The surface this binder covers is a short helical stretch and the loop that follows it, where a tryptophan and a few leucines sit among acidic glutamates. It belongs to a putative RNA 2'-phosphotransferase from Aeromonas veronii, and the binder is a 90-residue minibinder.

Target sequence: MVDEKDFEKVSRVVSHALRHEPWLYELELGEQGWVTVDDLIKVLHRENSKWSDITTDTLVDMITASDKKRHEICDGKIRALYGTFCTEKTA

Starting binder: SEEERARFRREFLELRERLKAEMKEAGASEEDREEFERRFAEGAAKNNLMRMGLALYRYAKRLSGSPEGKRLMEETHAIMLKVFFLLFLQ

Co-folded model of the target and the binder:
Amino acid sequence: MVDEKDFEKVSRVVSHALRHEPWLYELELGEQGWVTVDDLIKVLHRENSKWSDITTDTLVDMITASDKKRHEICDGKIRALYGTFCTEKTA
Amino acid sequence: SEEERARFRREFLELRERLKAEMKEAGASEEDREEFERRFAEGAAKNNLMRMGLALYRYAKRLSGSPEGKRLMEETHAIMLKVFFLLFLQ
Repeated sequence: MVDEKDFEKVSRVVSHALRHEPWLYELELGEQGWVTVDDLIKVLHRENSKWSDITTDTLVDMITASDKKRHEICDGKIRALYGTFCTEKTA
Repeated sequence: SEEERARFRREFLELRERLKAEMKEAGASEEDREEFERRFAEGAAKNNLMRMGLALYRYAKRLSGSPEGKRLMEETHAIMLKVFFLLFLQ
């Protein structure tokens, strides 16, 4: 059973990867900050062997339980919510 | 800003040459050297600063046991922070 303190640690890694320094996790953000949930789950599995049972449902539960909406999941992709992102695109 | 993007691109191109030299000095396999070049070239062809920086960071980190590898990793990291801010945070 996943401990509540493990939820906090997972949430910190997710936020760090999506909002701050994705290259530290070899994670590439796509347009408007989207990454596949599968890619994020791979990051989490690499960060801690104890987290090998994290799935998409785990992430949805974690996001839904949060008092503030910091992330969005759509069509198998996830991103951090920063309000309006810069409109500059990768070319 | 196109000027900022062009500046970061030039900085990454300089780091690319330094990393190539360090990989060769450190005895990196031909396979690793070719894979780095392919990843960096893919990013460069699409003018994708994040991909260029990711390629640099990935391979510089592998070499960070040496002083030059560590400098390359740290310099790439610093530029990546600026690129991330430019593209995603303003």

All structures and effects on binding here are a prediction model's presumably reasonable guesses, not measurements.

The binder meets the target mainly through its third and fourth helices. Binder residues M50, L54, Y57, H77, M80, L81 and F84 surround the target's W23, while R51 and R58 form salt bridges with the target's E28 and E26. Each mutant is built on the best design so far and compared with it.

## Mutant 1: N47L and F84H

The binder's N47 lies in a loop with no stable target contact. F84, on helix 4, rests against target R19, H20, P22, W23 and L29. From the prediction, it seems this mutant binds about as strongly as the starting design, which stays in place.

L47 makes no lasting contact either. H84 keeps target H20, P22 and W23, loses L29, and hydrogen-bonds to the backbone of R19. The new bond may offset the lost packing.

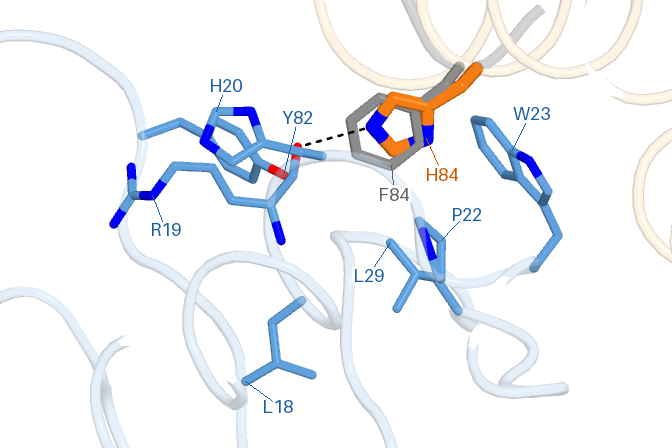
F84H beside target R19, H20, P22 and W23, with the old side chain gray, the new one orange and target residues blue. Throughout, dashed lines are the polar contacts of just the one model drawn; the description keeps to bonds found in a majority of the models.

## Mutant 2: F84Q and L86A

Glutamine now replaces the ring that spans the target's R19 to L29 patch, while binder L86, with no regular target contact, shrinks to alanine. The predicted binding call is a large loss.

The model cannot place this binder reliably, so there are no new contacts to read. Flexible glutamine may cover the patch poorly, or losing L86 may weaken the binder's own fold.

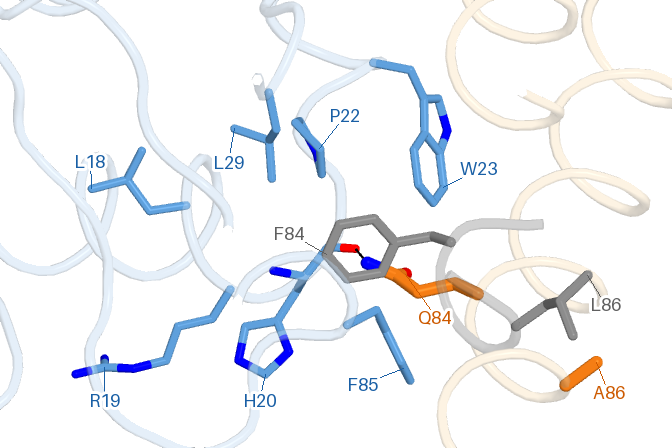
F84Q and L86A, with target R19, H20, P22, W23 and L29.

## Mutant 3: Y57F and M80R

Y57 on helix 3 touches target W23 and L24, and M80 on helix 4 also touches W23. After these swaps, computed binding deteriorates sharply.

No trustworthy complex emerges. A plausible cause is arginine bringing a charge into the largely greasy pocket around the target's tryptophan, although this pair alone cannot separate the swaps.

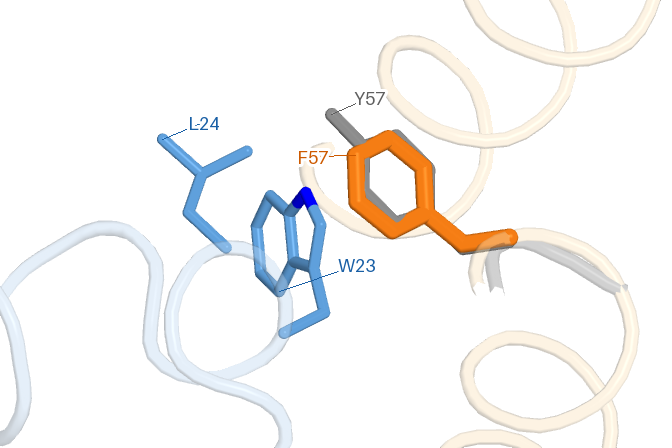
Y57F near target W23 and L24, with the mutant laid onto the earlier design's pose.

## Mutant 4: Y57F and L89H

The tyrosine against target W23 and L24 again loses its hydroxyl. This time the other swap is at L89, in the binder's tail, which leans on target Y82. The model says this mutant probably binds better, and it becomes the best design so far.

F57 keeps both contacts, H89 has no consistent partner, and binder H77 now also reaches target L24. A purely hydrophobic ring may suit this spot, but either swap could account for the gain. The result does point to M80R as the trouble in mutant 3.

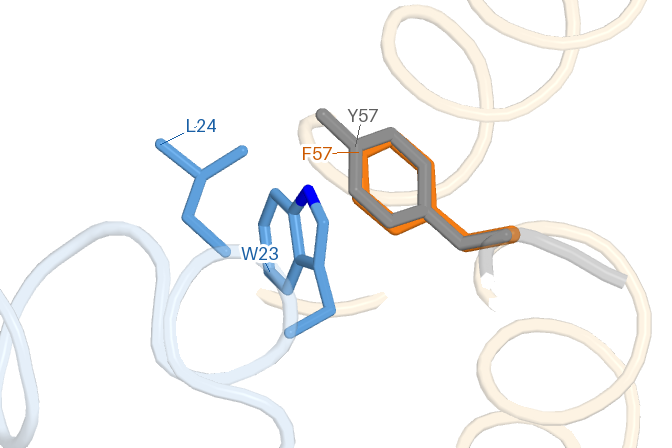
Y57F beside target W23 and L24.

## Mutant 5: H77Y and L81F

On helix 4, H77 hydrogen-bonds to target E21 and W23 and touches L24. One turn along, L81 lies against E21 and W23. The prediction classes this mutant as strongly affinity-reducing.

Its placement on the target is uncertain. Both new side chains are larger and may crowd the site, and tyrosine is unlikely to reproduce histidine's hydrogen-bond geometry.

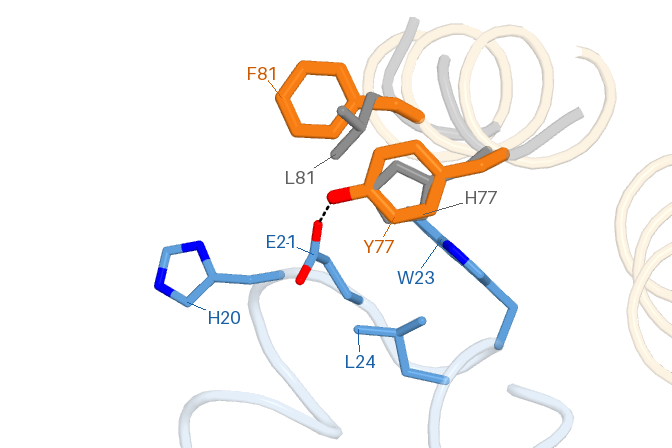
H77Y and L81F, with target H20, E21, W23 and L24.

## Mutant 6: F57L and F84P

Two binder rings are replaced: F57, against target W23 and L24, and F84, across R19, H20, P22, W23 and L29. Modelling suggests much poorer binding.

There is no dependable structure to inspect. Proline lacks the backbone hydrogen-bond donor a helix relies on and may distort helix 4, while leucine gives up the flat face at position 57.

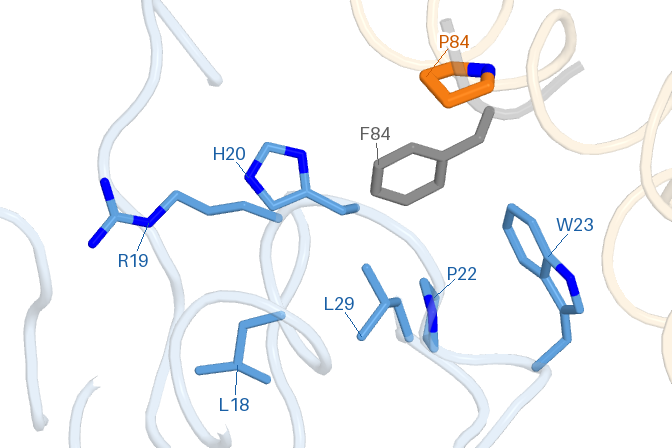
F84P near target R19, H20, P22 and W23, with the mutant overlaid on the earlier design's pose.

## Mutant 7: R51N and F84L

R51 on helix 3 forms a salt bridge with target E28, and F84 covers the patch around target P22. It seems from the model that this mutant binds less strongly than the best design so far.

N51 still touches E28 but has no charge to pair with it, and L84 reaches only target H20 and W23. The binder shifts, with its F88 leaving target L29 for R19 and Y82, and its L87 meeting target F85. These new contacts apparently do not repay the losses.

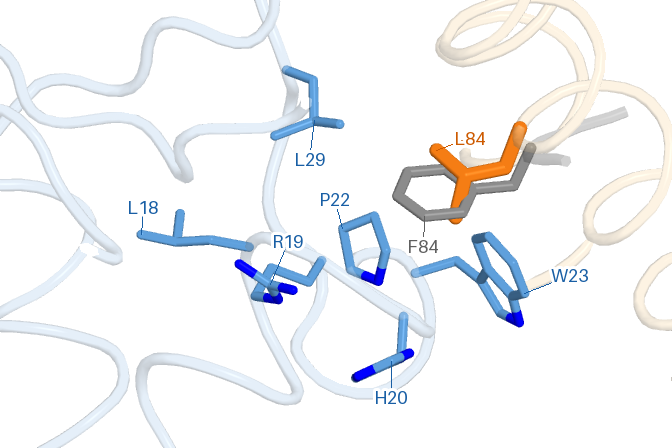
F84L among target R19, H20, P22, W23 and L29.

## Mutant 8: H77N and F88H

Binder H77 hydrogen-bonds to target E21 and W23, while F88, at the end of helix 4, sits against target L29 and F85. The computed call on binding is a loss.

N77 retains the bond to W23 but loses the one to E21, along with the ring's packing. H88 only grazes the target. Asparagine seems to do just part of histidine's job, though looser contact at 88 may matter too.

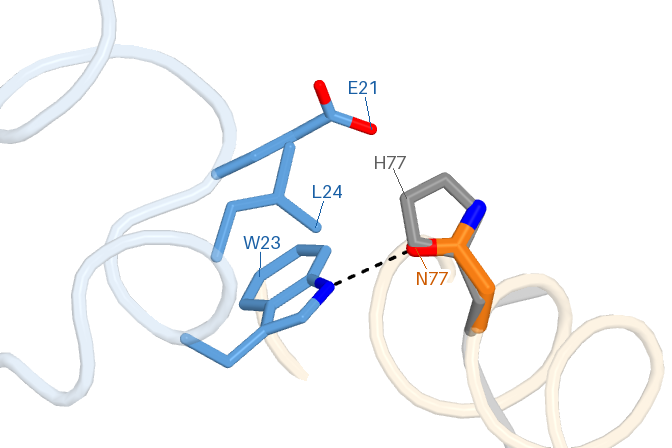
H77N beside target E21, W23 and L24.

## Mutant 9: R58P and Q90K

R58 on helix 3 pairs with target E26, and Q90, at the binder's tip, has no settled contact. Predicted binding deteriorates greatly after these swaps.

The model finds no convincing way to dock the mutant. Proline is the likelier culprit, since it removes a salt bridge and may bend a helix that carries much of the interface.

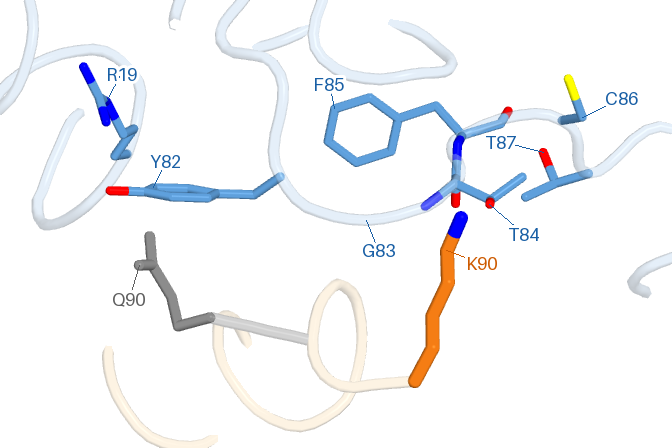
Q90K with target R19 and Y82 through T87, the mutant laid onto the earlier design's pose.

## Mutant 10: L81V and F88Y

Binder L81 contacts target E21 and W23, and binder F88 contacts target L29 and F85. By the prediction, this mutant probably binds about equally well, so neither swap is kept.

The shorter V81 touches only W23, and binder H77 loses target L24. Y88 packs against target L29 and G33 and hydrogen-bonds to the backbone of L29 and G30. Gains on the loop may balance the losses nearer the tryptophan.

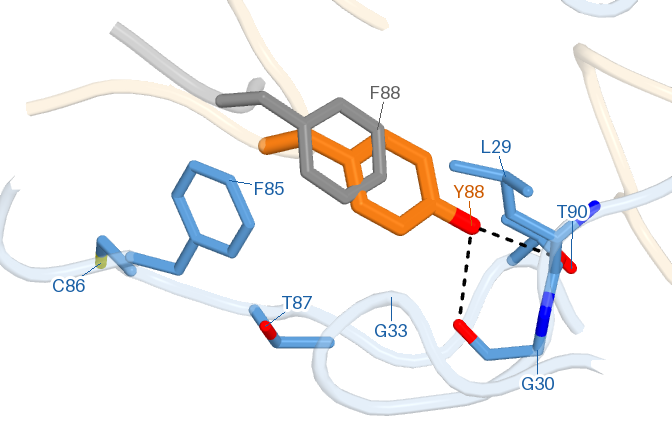
F88Y with target L29, G30, G33 and F85.

## Mutant 11: N48R and F84T

N48, in a binder loop, just brushes target E28, whereas F84 lies broadly over the patch around target P22. The computed classification is affinity-neutral, and the best design so far is unchanged.

T84 hardly reaches the target, but R48 forms a salt bridge with E28. Binder M50 also moves from target W23 to P22, E28 and L29. The ring at 84 therefore looks dispensable in this setting, perhaps because other contacts compensate.

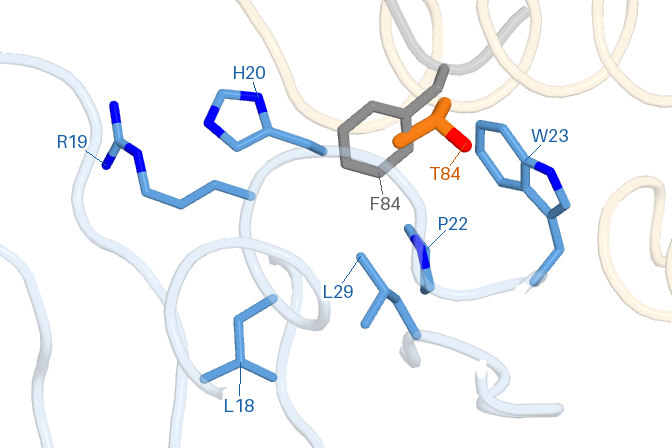
F84T with target H20, P22, W23 and L29.

## Mutant 12: L54E and F57I

Both positions are on helix 3, where L54 touches target W23, E26 and E28, and F57 touches W23 and L24. The calculation suggests far poorer binding.

No reliable arrangement is found. Glutamate at 54 would sit beside two target glutamates and probably repel them, and branched isoleucine may be a poor substitute for a flat ring.

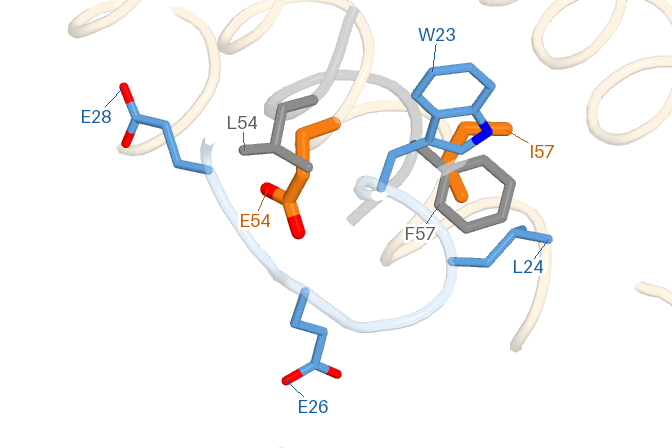
L54E and F57I, with target W23, L24, E26 and E28.

## Mutant 13: R51E and F88S

Binder R51 pairs with target E28, and F88 supplies hydrophobic contact with target L29 and F85. In the prediction, this mutant seems to bind far less strongly than the best design so far.

With the complex too uncertain to interpret, only general chemistry is left as a guide. Reversing the charge likely turns attraction to E28 into repulsion, and serine is probably too small to fill the ring's place.

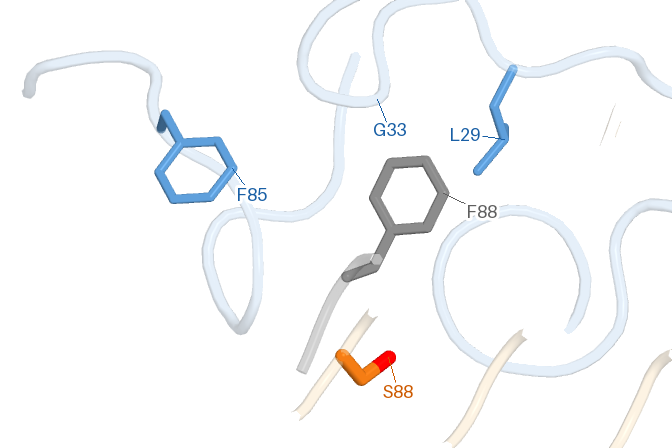
F88S beside target L29, G33 and F85.

## Mutant 14: R51L and F57H

Leucine replaces the arginine paired with target E28, and histidine replaces the phenylalanine on target W23 and L24. The modelled binding call is a loss.

L51 still touches E28, without the salt bridge. H57 keeps both neighbours, and binder F88 picks up target Y82. The missing charge is a likely cause, as in mutant 7, though a more polar ring at 57 may also cost something.

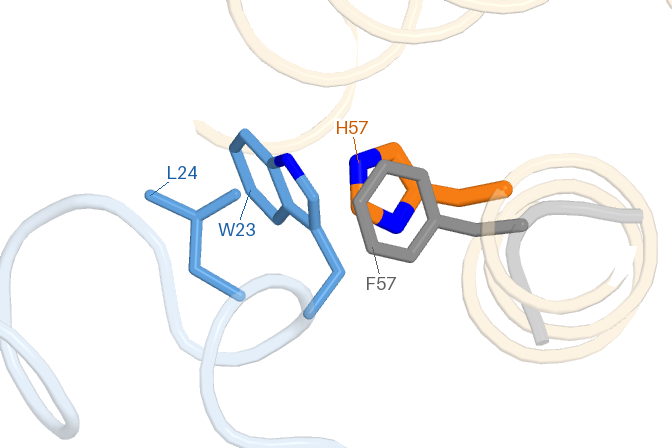
F57H beside target W23 and L24.

## Mutant 15: F57L and Q90N

Binder F57 lies against target W23 and L24, while Q90 has no persistent partner. After the swaps, expected binding deteriorates severely.

The model cannot settle on a bound position. Since Q90N is a mild change at a free end, suspicion falls on F57L. Every mutant with leucine or isoleucine at 57 has fared badly, suggesting that the position needs an aromatic ring.

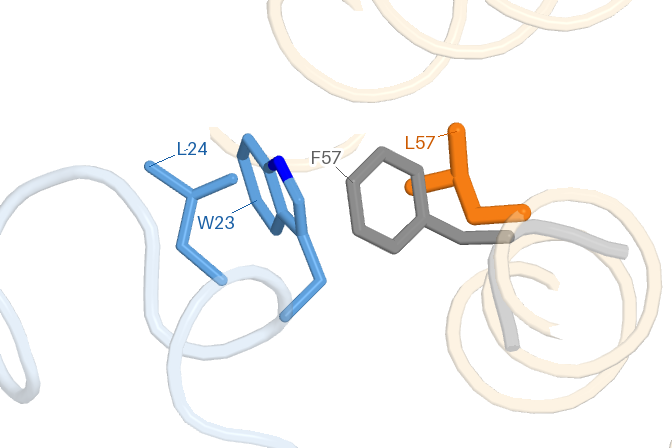
F57L with target W23 and L24.

## Mutant 16: E3A and L54H

E3, on helix 1, has no stable contact with the target. L54 sits against target W23, E26 and E28. This mutant probably binds better, according to the model, and both swaps are carried forward.

A3 stays out of the interface, and H54 touches W23 and E28 but no longer E26. Binder R51 keeps its salt bridge to E28 while losing its packing there. These contacts do not explain the gain, though a polar ring may suit a spot between a tryptophan and acidic side chains.

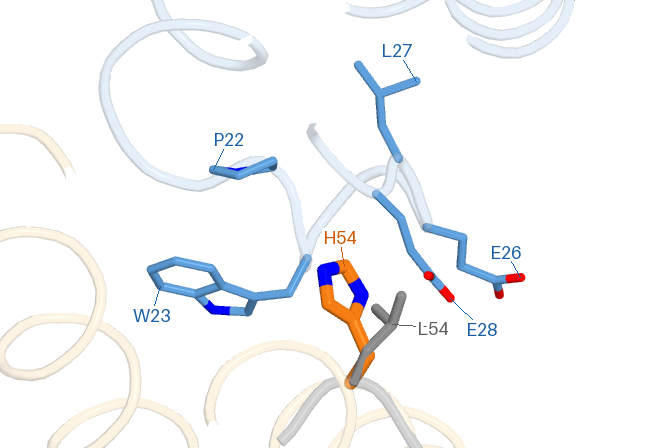
L54H with target W23, E26 and E28.

## Mutant 17: R51K and K61R

Two positive residues on helix 3 trade identities. R51 is paired with target E28, and K61 only skims target L24. The mutant is classed as affinity-enhancing in the prediction and becomes the best design so far.

K51 preserves the salt bridge. R61 hydrogen-bonds to the backbone of L24 and forms its own salt bridge with target E26. Arginine's longer reach and multiple hydrogen-bond donors probably explain the gain, although neither swap is tested alone.

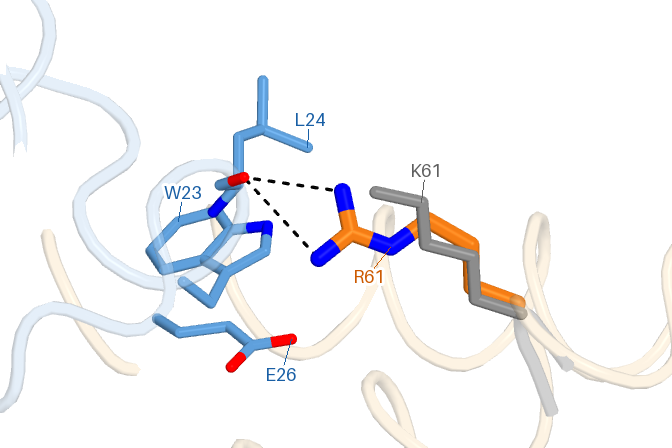
K61R beside target W23, L24 and E26.

## Mutant 18: H54L and H89G

Binder H54, against target W23 and E28, returns to leucine. H89 in the tail has by now found partners, bonding to the backbone of target R19 and touching Y82 and G83. Modelling suggests poorer binding.

L54 regains target E26, G89 makes only glancing contact with target C86, and binder H77 loses target L24. The result fits a preference for histidine at 54, but the lost tail contacts could also explain it.

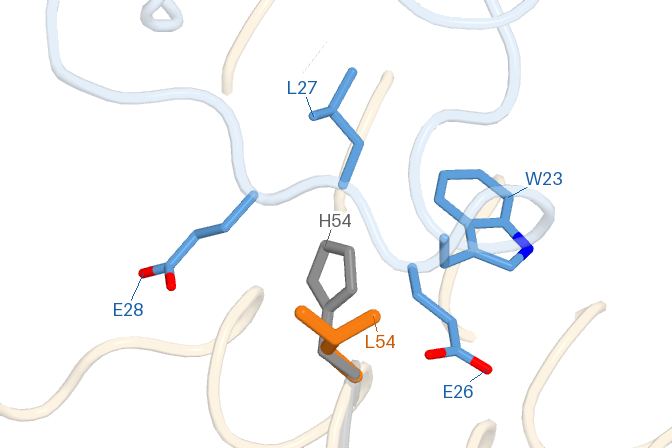
H54L near target W23, E26 and E28, with the old binder laid onto the new pose.

## Mutant 19: L81H and L87V

On helix 4, L81 rests on target E21 and W23, while L87 has no regular target contact. Predicted binding improves after these swaps, and both are kept.

H81 holds both contacts and adds a hydrogen bond to E21. Binder H77 stops packing against E21 but still bonds to it, and V87 remains uninvolved. The likely benefit is a polar partner for the glutamate that can still lie against the tryptophan, though V87 may contribute indirectly.

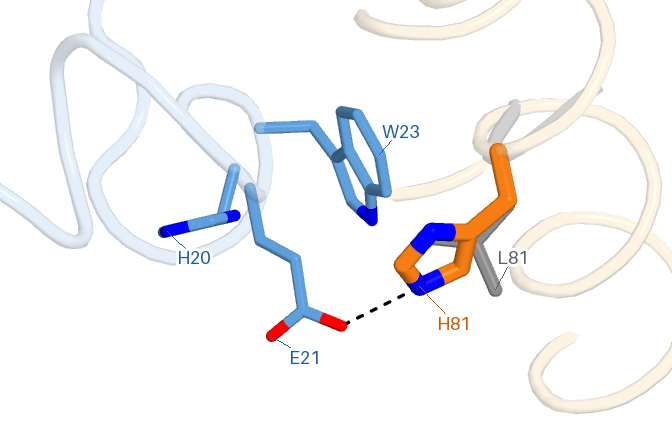
L81H beside target H20, E21 and W23.

## What this target wants

The best design overall is mutant 19, which is predicted to bind far better than the start. It carries E3A, R51K, L54H, Y57F, K61R, L81H, L87V and L89H.

Final binder: SEAERARFRREFLELRERLKAEMKEAGASEEDREEFERRFAEGAAKNNLMKMGHALFRYARRLSGSPEGKRLMEETHAIMHKVFFLVFHQ

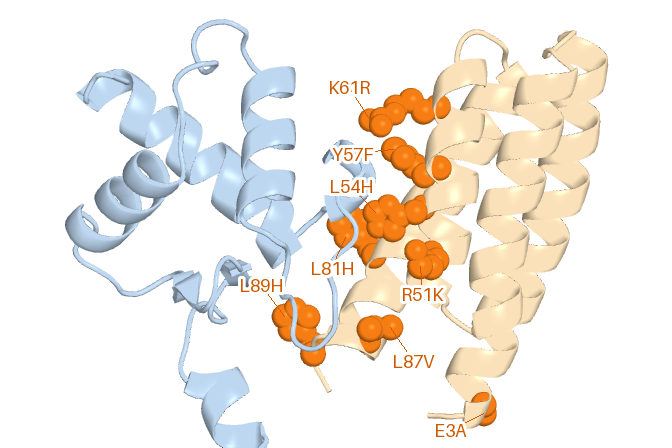
The whole final complex, with the target pale blue, the binder pale orange and side chains that differ from the start as orange spheres.

The predictions favor a close-fitting pocket around the target's W23, built from binder M50, H54, F57, H77, M80, H81 and F84. Position 57 does best with phenylalanine. Where the pocket borders target glutamates, at 54, 77 and 81, histidine is favored, plausibly because it combines a ring for packing with polar atoms for hydrogen bonding.

Along the edge, they favor positive charge: binder K51 facing target E28, and R58 and R61 facing target E26. Binder F84 and F88 extend the interface over target L29, with some latitude, since histidine or threonine at 84 and tyrosine at 88 each appear in a mutant with unchanged predicted binding.

Because the swaps come in pairs, blame for any single one is an inference. Still, the predictions argue against acidic residues at 51 or 54, losing the charge at 51, leucine or isoleucine at 57, arginine at 80, extra bulk at 77 and 81 together, serine or histidine at 88, and proline in either interface helix.